The target is the ribonuclease P protein component from Candidatus Tectomicrobia.

Target sequence: MGDQRLSSIERLRHRHEFERVFQRGMKQVSSAFVWYCLPTSGPHSRLGMAVSKRVGNAVVRNRVKRYTREFFRRHKMQFDPPCDLVVVARRQAADLPYAESVQQFTSLLRRYLRKQRQQRRDKPLPPADPSPATVRIVPESP

Starting nanobody, numbered sequentially along the chain: QVQLVESGGGLVQVGGSLRLSCVVSGSVDIMLFLGWYRQAPGKRREMVADIMIDDRAFYAGSVKGRFTISRDNAKKTSYLQMNNVKPEDTGVYYCRLYSGGVYWGQGTQVTVSS

Backbone model:
């Protein structure tokens, strides 16, 4: 019987980690959740969660986080290669029982895996030197 | 379409306070980040503070303890409370929204005078 909690090495914590996944990850949407998934070269998948106060009070938000952590713990090995996953809960997540949350998570995972396989076949090797353009971009500013 | 409108910039004395506001208008997806960057003359634009959709806040080391970021979901607004300002806080402050892409405001000048 394993630990139900995620270890510290399986969690996203820093702003730059969240931003990287938001910017570069593949987005999948359901009625109650938005997933951003970014394949990594790391040794294992990681989870970040964003559950805003619009979803509910602390009890509701913690329940949604618990459902998300449990699903990730059970299914993290299906991300091959390993992935940084950020889950954003939408307002409707507040009212979902566990079984319906799992149904949505399963659908999101299947769509991600299907699209990831397609993208790996079709995507050319990226250029070697991406610019840190966000630091130097002044859009349309004089 | 999507517009970010900053307000609250201006002249402030060293040690003083100033509050910046950024209002997002238009049709937006999930507003994942709604934060503040600044650029001093001759320097790179740098992150000052950011705030995630779940109200988790992040600060540059140079402003931690002095600045506070918050957001108001009903008003689609980010606030930057600047306390105990220093001359090095002078610059153009840009609101930055991440929502399916990056959006920038036009910037508001903050000038700290002695």
């Amino acid at each position: 019987m394993g630990d139900q909690r995620l270890s510290s090495i399986e969690r996203l914590r820093h702003r730059h980690e969240f931003e990287r996944v938001f910017q570069r990850g593949m987005k999948q949407v359901s009625s109650a959740f938005v997933w951003y998934c970014l394949p990594t070269s790391g040794p294992h998948s990681r989870l970040g969660m964003a559950v805003s106060k619009r979803v509910g009070n602390a009890v509701v938000r913690n329940r949604v986080k618990r459902y998300t952590r449990e699903f990730f713990r059970r299914h993290k090995m299906q991300f091959d290669p390993p992935c940084d996953l950020v889950v954003v809960a939408r307002r409707q997540a507040a009212d979902l029982p566990y079984a319906e949350s799992v149904q949505q998570f399963t659908s999101l995972l299947r769509r991600y895996l299907r699209k990831q396989r397609q993208q790996r076949r079709d995507k050319p090797l990226p250029p070697a030197d991406p610019s840190p353009a966000t630091v130097r971009i002044v859009p349309e500013s004089p | 379409q999507v517009q970010l409108v900053e307000s609250g910039g201006g002249l402030v004395q060293v040690g003083g306070s100033l509050r910046l506001s950024c209002v997002v208008s238009g049709s937006v997806d999930i507003m994942l980040f709604l934060g503040w960057y600044r650029q001093a003359p001759g320097k790179r634009r740098e992150m000052v503070a950011d705030i995630m959709i779940d109200d988790r806040a992040f600060y540059a080391g140079s402003v931690k303890g002095r600045f506070t970021i918050s957001r108001d979901n009903a008003k689609k607004t980010s606030y930057l409370q600047m306390n105990n300002v220093k001359p090095e806080d002078t610059g153009v402050y840009y609101c930055r929204l991440y929502s399916g892409g990056v959006y920038w405001g036009q910037g508001t000048q903050v000038t700290v005078s002695s």

The structures here are computed, so read every effect on binding as a prediction, not a measurement.

## Mutant 1: Asp54 and Asp55

Changing aspartate 54 to valine and aspartate 55 to glutamine gives much weaker computed binding than the starting design, our initial baseline. In the binder's CDR2, Asp54 rests against target Ala50 and Val51, while Asp55 only grazes Lys53. The mutant has no reliable bound pose, so its contacts cannot explain the loss, and neither substitution can be blamed alone. Both aspartates stay.

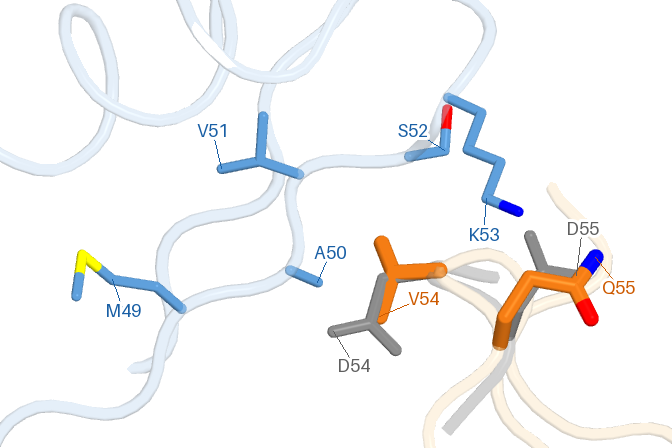
Aspartate 54 to valine and aspartate 55 to glutamine near target Ala50, Val51 and Lys53, with old side chains gray, new ones orange and target residues blue. In every panel, a dashed line is a polar contact in that particular model; only those that persist from model to model count as bonds in the text.

## Mutant 2: Arg56

Introduced into the baseline, arginine 56 to isoleucine produces a predicted loss in binding. This CDR2 arginine lies against target Phe18 and hydrogen bonds to the backbone of Met49, whereas isoleucine makes no lasting contact. A short, branched side chain with no hydrogen bond donor probably cannot take over either job, and Arg56 is kept.

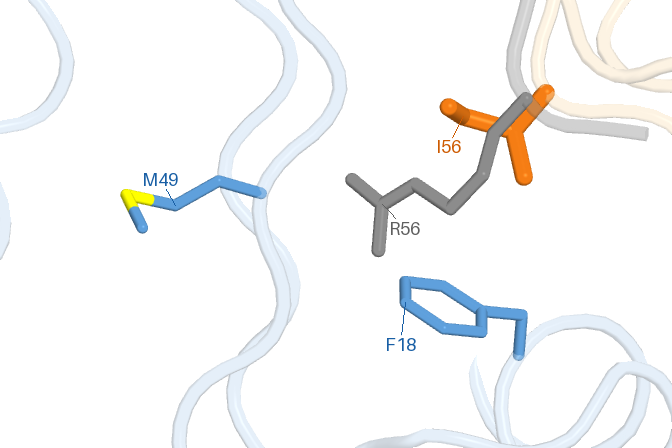
Arginine 56 to isoleucine, with target Phe18 and Met49.

## Mutant 3: Asp50

After changing aspartate 50 to tyrosine, the binder is expected to show a large loss in affinity relative to the baseline. Asp50, in CDR2, sits against target Arg15 and forms a salt bridge with it. The tyrosine version cannot be placed with confidence. Losing the charge pair and adding a bulky ring are both plausible causes, and the substitution is dropped.

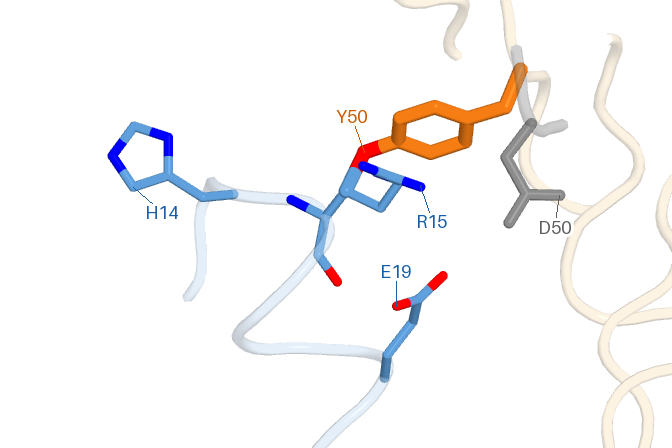
Aspartate 50 to tyrosine, with target His14, Arg15 and Glu19.

## Mutant 4: Leu32

By the model's reckoning, the leucine 32 to tyrosine variant is a stronger binder than the baseline. Leu32, in CDR1, touches target Phe22, Tyr36 and Val88. Tyrosine keeps the two aromatic partners, gives up Val88 and adds a hydrogen bond to Tyr36. A ring with a polar tip seems well suited to this patch.

Elsewhere, binder Met52 picks up target Ala50, and binder Tyr98 picks up Glu19. Binder Ile30 leaves target Val34, and framework residues Tyr37 and Met47 let go of target Arg15. Tyr32 joins the baseline.

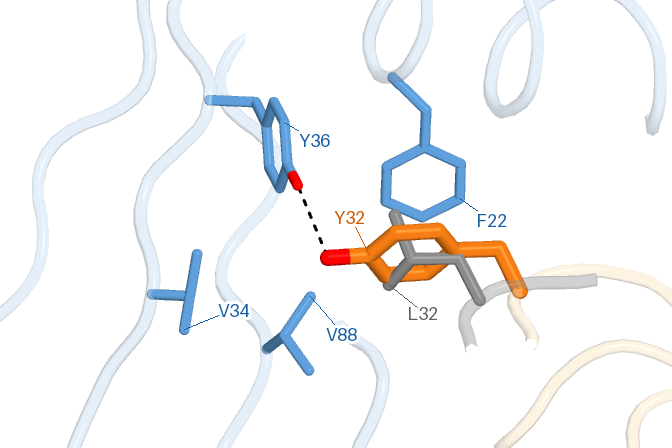
Leucine 32 to tyrosine, with target Phe22, Val34, Tyr36 and Val88.

## Mutant 5: Ile53 and Tyr98

The variant combining isoleucine 53 to leucine with tyrosine 98 to phenylalanine is predicted to associate with the target more readily than the baseline. In CDR2, Ile53 only brushes target Ala50 and Ser52, but leucine settles against Phe22 and Ala50, and neighboring Asp54 gains contact with target Ser52. In CDR3, Phe98 still meets target Glu19, Phe22 and Gln23, though without tyrosine's hydrogen bond to the Gln23 backbone.

Better hydrophobic packing by leucine is a reasonable guess, but the two effects cannot be separated. Both substitutions are carried forward.

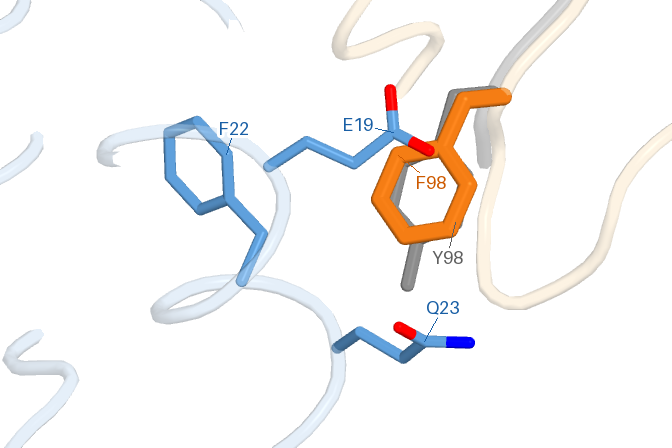
Tyrosine 98 to phenylalanine, with target Glu19, Phe22 and Gln23.

## Mutant 6: Met52

For methionine 52 to leucine, the calculation gives weaker binding. Met52, in CDR2, leans on target Phe18. Leucine touches both Phe18 and Phe22, and binder Leu53 now reaches target Val88, so the contacts do not account for the drop. Flexible methionine may simply fit better than a branched side chain, and it stays.

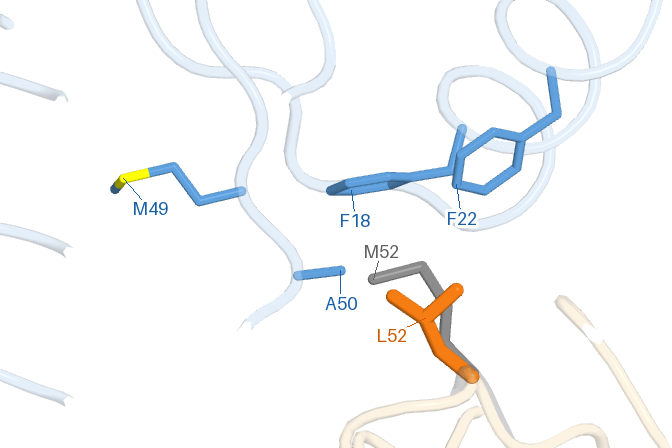
Methionine 52 to leucine, with target Phe18 and Phe22.

## Mutant 7: Phe33

Put into the baseline, phenylalanine 33 to leucine produces a large loss in modeled binding. The CDR1 ring spans Arg15, Phe18, Glu19 and Phe22 on a target helix. Leucine holds on to Arg15 and Glu19 but misses both phenylalanines, which suggests that hydrophobicity is not enough without the ring's size and flat face. Phe33 is retained.

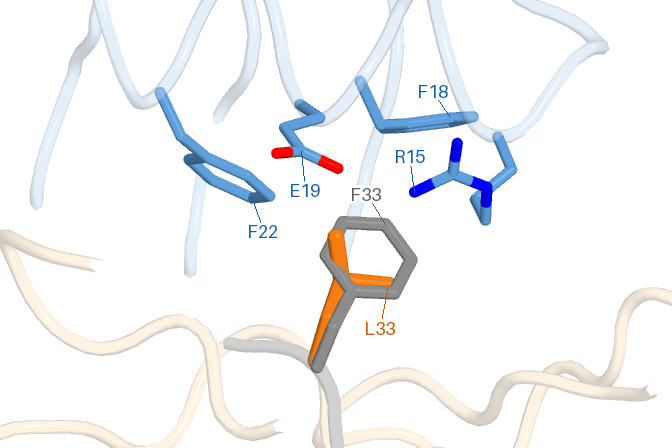
Phenylalanine 33 to leucine, with target Arg15, Phe18, Glu19 and Phe22.

## Mutant 8: Phe98

After changing phenylalanine 98 to lysine, the binder is expected to roughly match the baseline in affinity. The ring lies across target Glu19, Phe22 and Gln23. Lysine keeps Phe22 and hydrogen bonds to Gln23, but forms no salt bridge with Glu19. Meanwhile, binder Asp29 pairs with target Lys27, and binder Asp54 loses target Val51 and Ser52. The gains and losses may cancel, and the baseline keeps Phe98.

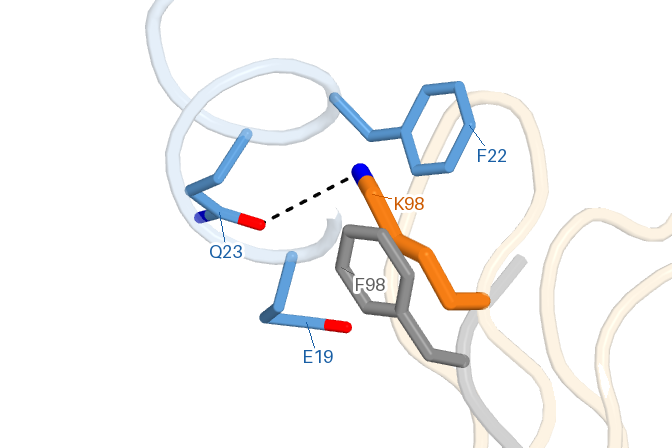
Phenylalanine 98 to lysine, with target Glu19, Phe22 and Gln23.

## Mutant 9: Tyr32

The tyrosine 32 to aspartate variant is, as modeled, a far weaker binder than the baseline. Like tyrosine, aspartate contacts target Phe22 and Tyr36 and hydrogen bonds to the latter, but the binder shifts position. Its CDR3 residues Ser99, Gly100 and Gly101 gain hydrogen bonds to target Lys27, Phe22 and Gln23, respectively, while its Phe33 loses target Arg15 and Phe18 and its Leu53 loses Ala50.

A short, charged side chain probably suits this aromatic patch poorly, and the new hydrogen bonds apparently cannot repay the lost packing. Tyr32 stays.

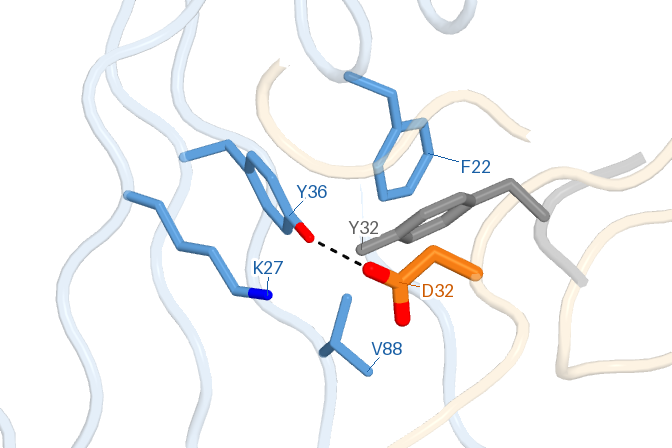
Tyrosine 32 to aspartate, with target Phe22, Lys27, Tyr36 and Val88.

## Mutant 10: Phe33

The phenylalanine 33 to valine variant is predicted to engage the target much less readily than the baseline. No dependable pose emerges to compare with the ring's contacts along the target helix. Valine is smaller even than leucine, so it presumably also falls short of target Phe18 and Phe22. The baseline is unchanged.

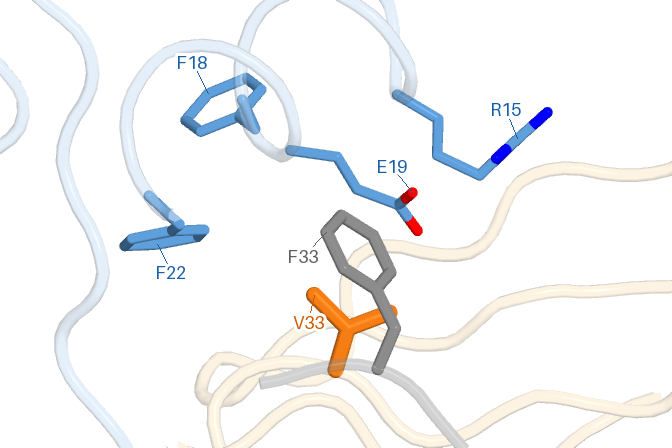
Phenylalanine 33 to valine, with target Arg15, Phe18, Glu19 and Phe22.

## Mutant 11: Leu53 and Phe58

With leucine 53 to phenylalanine and phenylalanine 58 to glycine, computed binding is much weaker. In the baseline's CDR2, Leu53 contacts target Phe22 and Ala50, and Phe58 covers His14 and Arg15. The mutant's placement is uncertain. Crowding at position 53, or lost packing and a looser backbone at 58, could each be responsible. Neither substitution is kept.

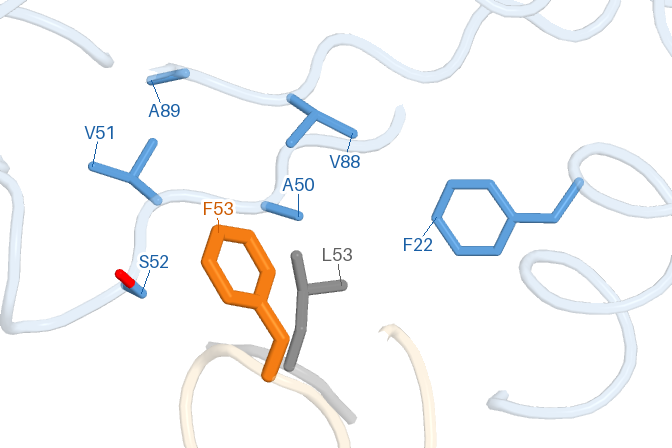
Leucine 53 to phenylalanine, with target Phe22, Ala50 and Val88.

## Mutant 12: Phe33

Made in the baseline, phenylalanine 33 to glutamate produces a steep predicted loss in binding. Glutamate could in principle pair with target Arg15, but it would also put a negative charge beside Glu19 and remove the ring that meets Phe18 and Phe22. That reading is an inference, since the mutant yields no trustworthy pose. Phe33 remains.

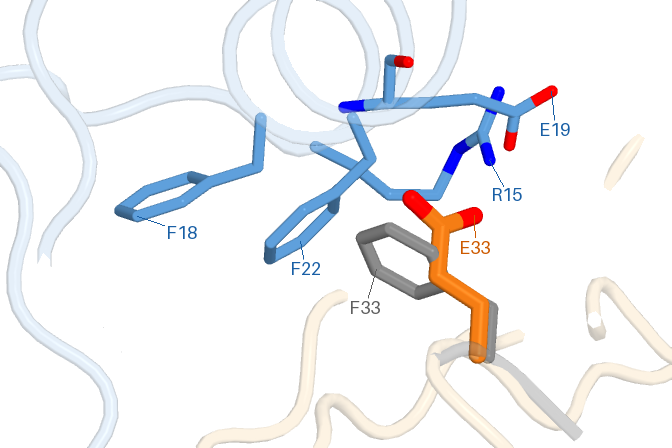
Phenylalanine 33 to glutamate, laid onto the baseline's pose, with target Arg15, Phe18, Glu19 and Phe22.

## Mutant 13: Phe98

After changing phenylalanine 98 to arginine, the binder is expected to gain affinity over the baseline. Arginine preserves the ring's packing against target Glu19, Phe22 and Gln23 and adds a salt bridge to Glu19. Binder Tyr32 also reaches target Val88.

As with lysine, binder Asp29 pairs with target Lys27, and binder Asp54 loses target Val51 and Ser52. Positive charge alone therefore seems insufficient, and arginine's advantage probably lies in pairing with Glu19 while keeping the packing. Arg98 enters the baseline.

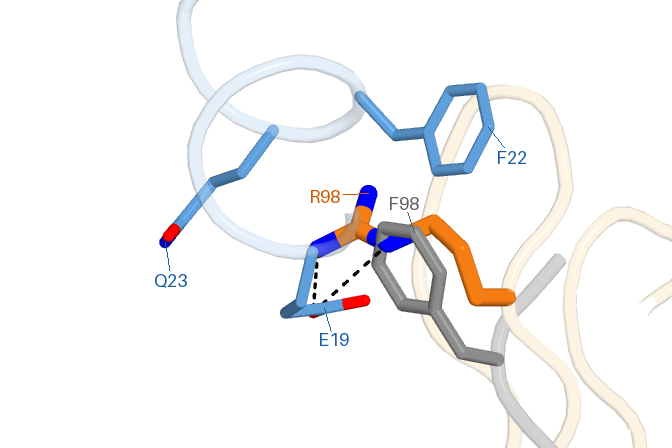
Phenylalanine 98 to arginine, with target Glu19, Phe22 and Gln23.

## Mutant 14: Asp50

The model rates the aspartate 50 to tryptophan variant a much weaker binder than the baseline. Tryptophan cannot replace the salt bridge to target Arg15, and no convincing pose is found. Together with the tyrosine result, this suggests a need for a small acidic residue, although size and charge changed together both times. Asp50 stays.

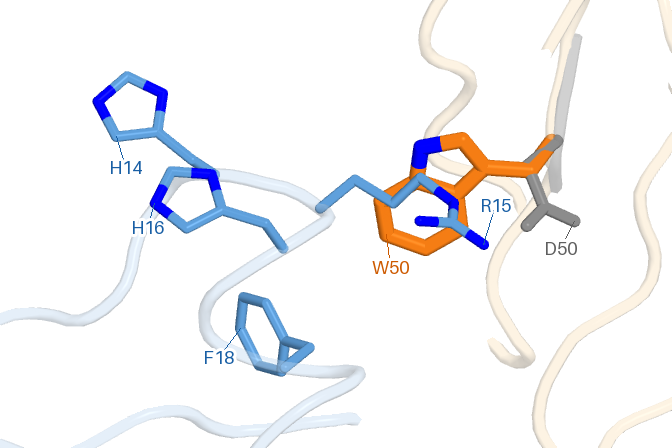
Aspartate 50 to tryptophan, laid onto the baseline's pose, with target His14, Arg15 and Phe18.

## Mutant 15: Arg96 and Val102

The variant with arginine 96 to asparagine and valine 102 to arginine, both in CDR3, is predicted to associate far less readily than the baseline. Arg96 forms a salt bridge with target Glu19, despite the like charge of target Arg15 nearby. Asn96 has no stable contact, and Arg102 only skims Glu19, as valine did.

The binder also moves. Its Arg98 leaves target Phe22 and Gln23 and approaches Arg15, its Tyr32 loses Val88, and its Ile30 gains Val34. The lost salt bridge may have anchored the pose, but neither substitution was tested alone. Both are dropped.

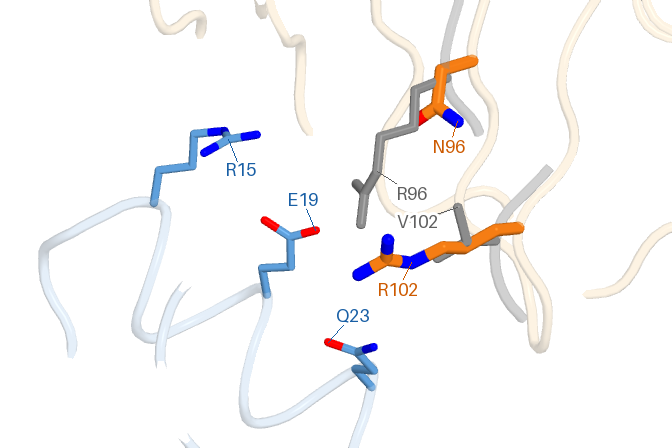
Arginine 96 to asparagine and valine 102 to arginine, with target Arg15, Glu19 and Gln23.

## Mutant 16: Phe58

For phenylalanine 58 to tyrosine, computed binding is essentially unaltered. In this baseline Phe58 rests on target Arg15, and tyrosine keeps that contact while adding His14. The shared ring probably does the useful work, with the hydroxyl merely tolerated. Phe58 is retained.

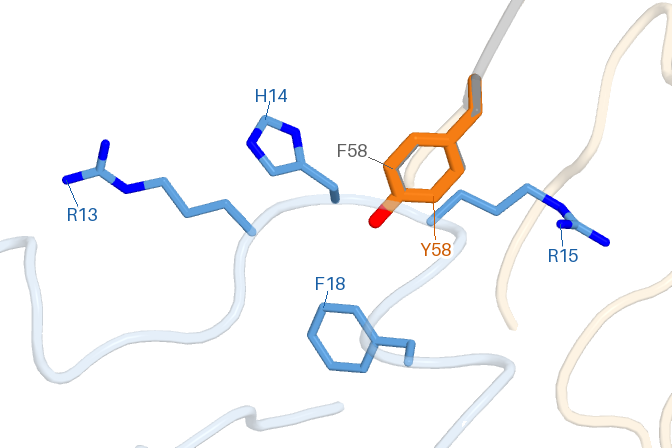
Phenylalanine 58 to tyrosine, with target His14 and Arg15.

## Mutant 17: Phe58 and Arg98

Introduced together into the baseline, phenylalanine 58 to aspartate and arginine 98 to leucine produce a predicted loss in binding. Asp58 still touches target Arg15 but forms no salt bridge. Leu98 keeps target Glu19, Phe22 and Gln23 without arginine's charge pair. Binder Asp50 now sits near the like charge of Glu19, binder Tyr32 loses target Val88, and binder Tyr37 loses a hydrogen bond to Arg15 that the baseline had regained. Either substitution could contribute, and neither is kept.

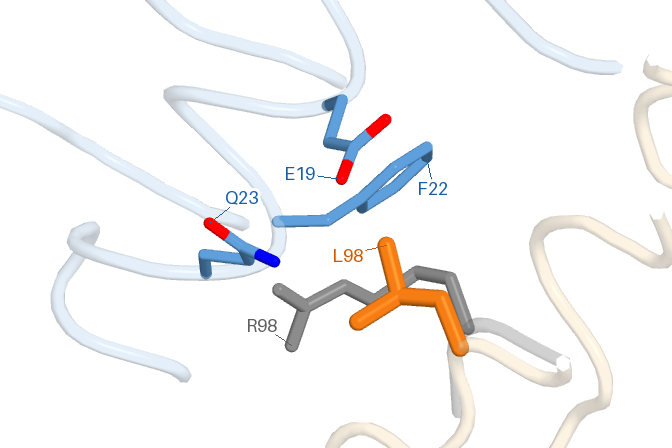
Arginine 98 to leucine, with target Glu19, Phe22 and Gln23.

## What this target wants

The best design carries leucine 32 to tyrosine, isoleucine 53 to leucine and tyrosine 98 to arginine. Its interface is modeled with confidence, and its predicted binding is far better than the starting nanobody's.

Final sequence: QVQLVESGGGLVQVGGSLRLSCVVSGSVDIMYFLGWYRQAPGKRREMVADIMLDDRAFYAGSVKGRFTISRDNAKKTSYLQMNNVKPEDTGVYYCRLRSGGVYWGQGTQVTVSS

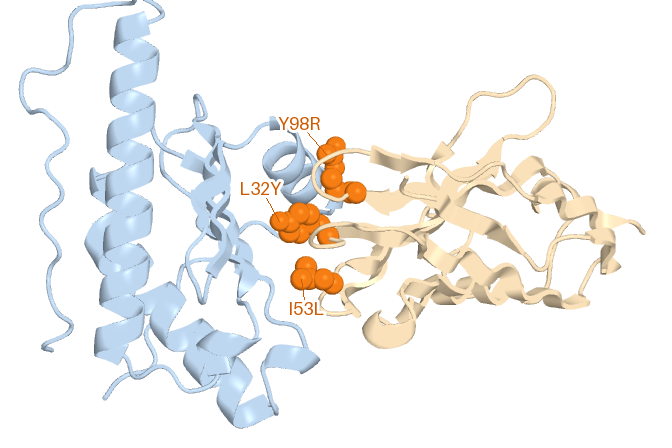
The whole final complex, with the target pale blue, the binder pale orange and side chains that differ from the start as orange spheres.

The predictions favor an aromatic core in the binder: Phe33 across the target helix bearing Phe18 and Phe22, and Tyr32 against target Phe22, Tyr36 and Val88, with a hydrogen bond to Tyr36. Beside these, they favor flexible Met52 on target Phe18 and either phenylalanine or tyrosine at 58 over target Arg15. Leucine at 53 appears to suit target Ala50, although its benefit was never isolated.

Around that core, they favor matched charges, with binder Asp50 facing target Arg15, binder Arg96 and Arg98 facing Glu19, and the untested binder Asp29 facing Lys27. Position 56 appears to need a long hydrogen bond donor such as arginine to reach the backbone of target Met49.

They argue against smaller or acidic replacements for Phe33, aspartate at 32, bulky aromatics at 50, leucine at 52 and isoleucine at 56. Extra contacts are a poor guide on their own, especially when they come at the cost of the aromatic packing on the target helix.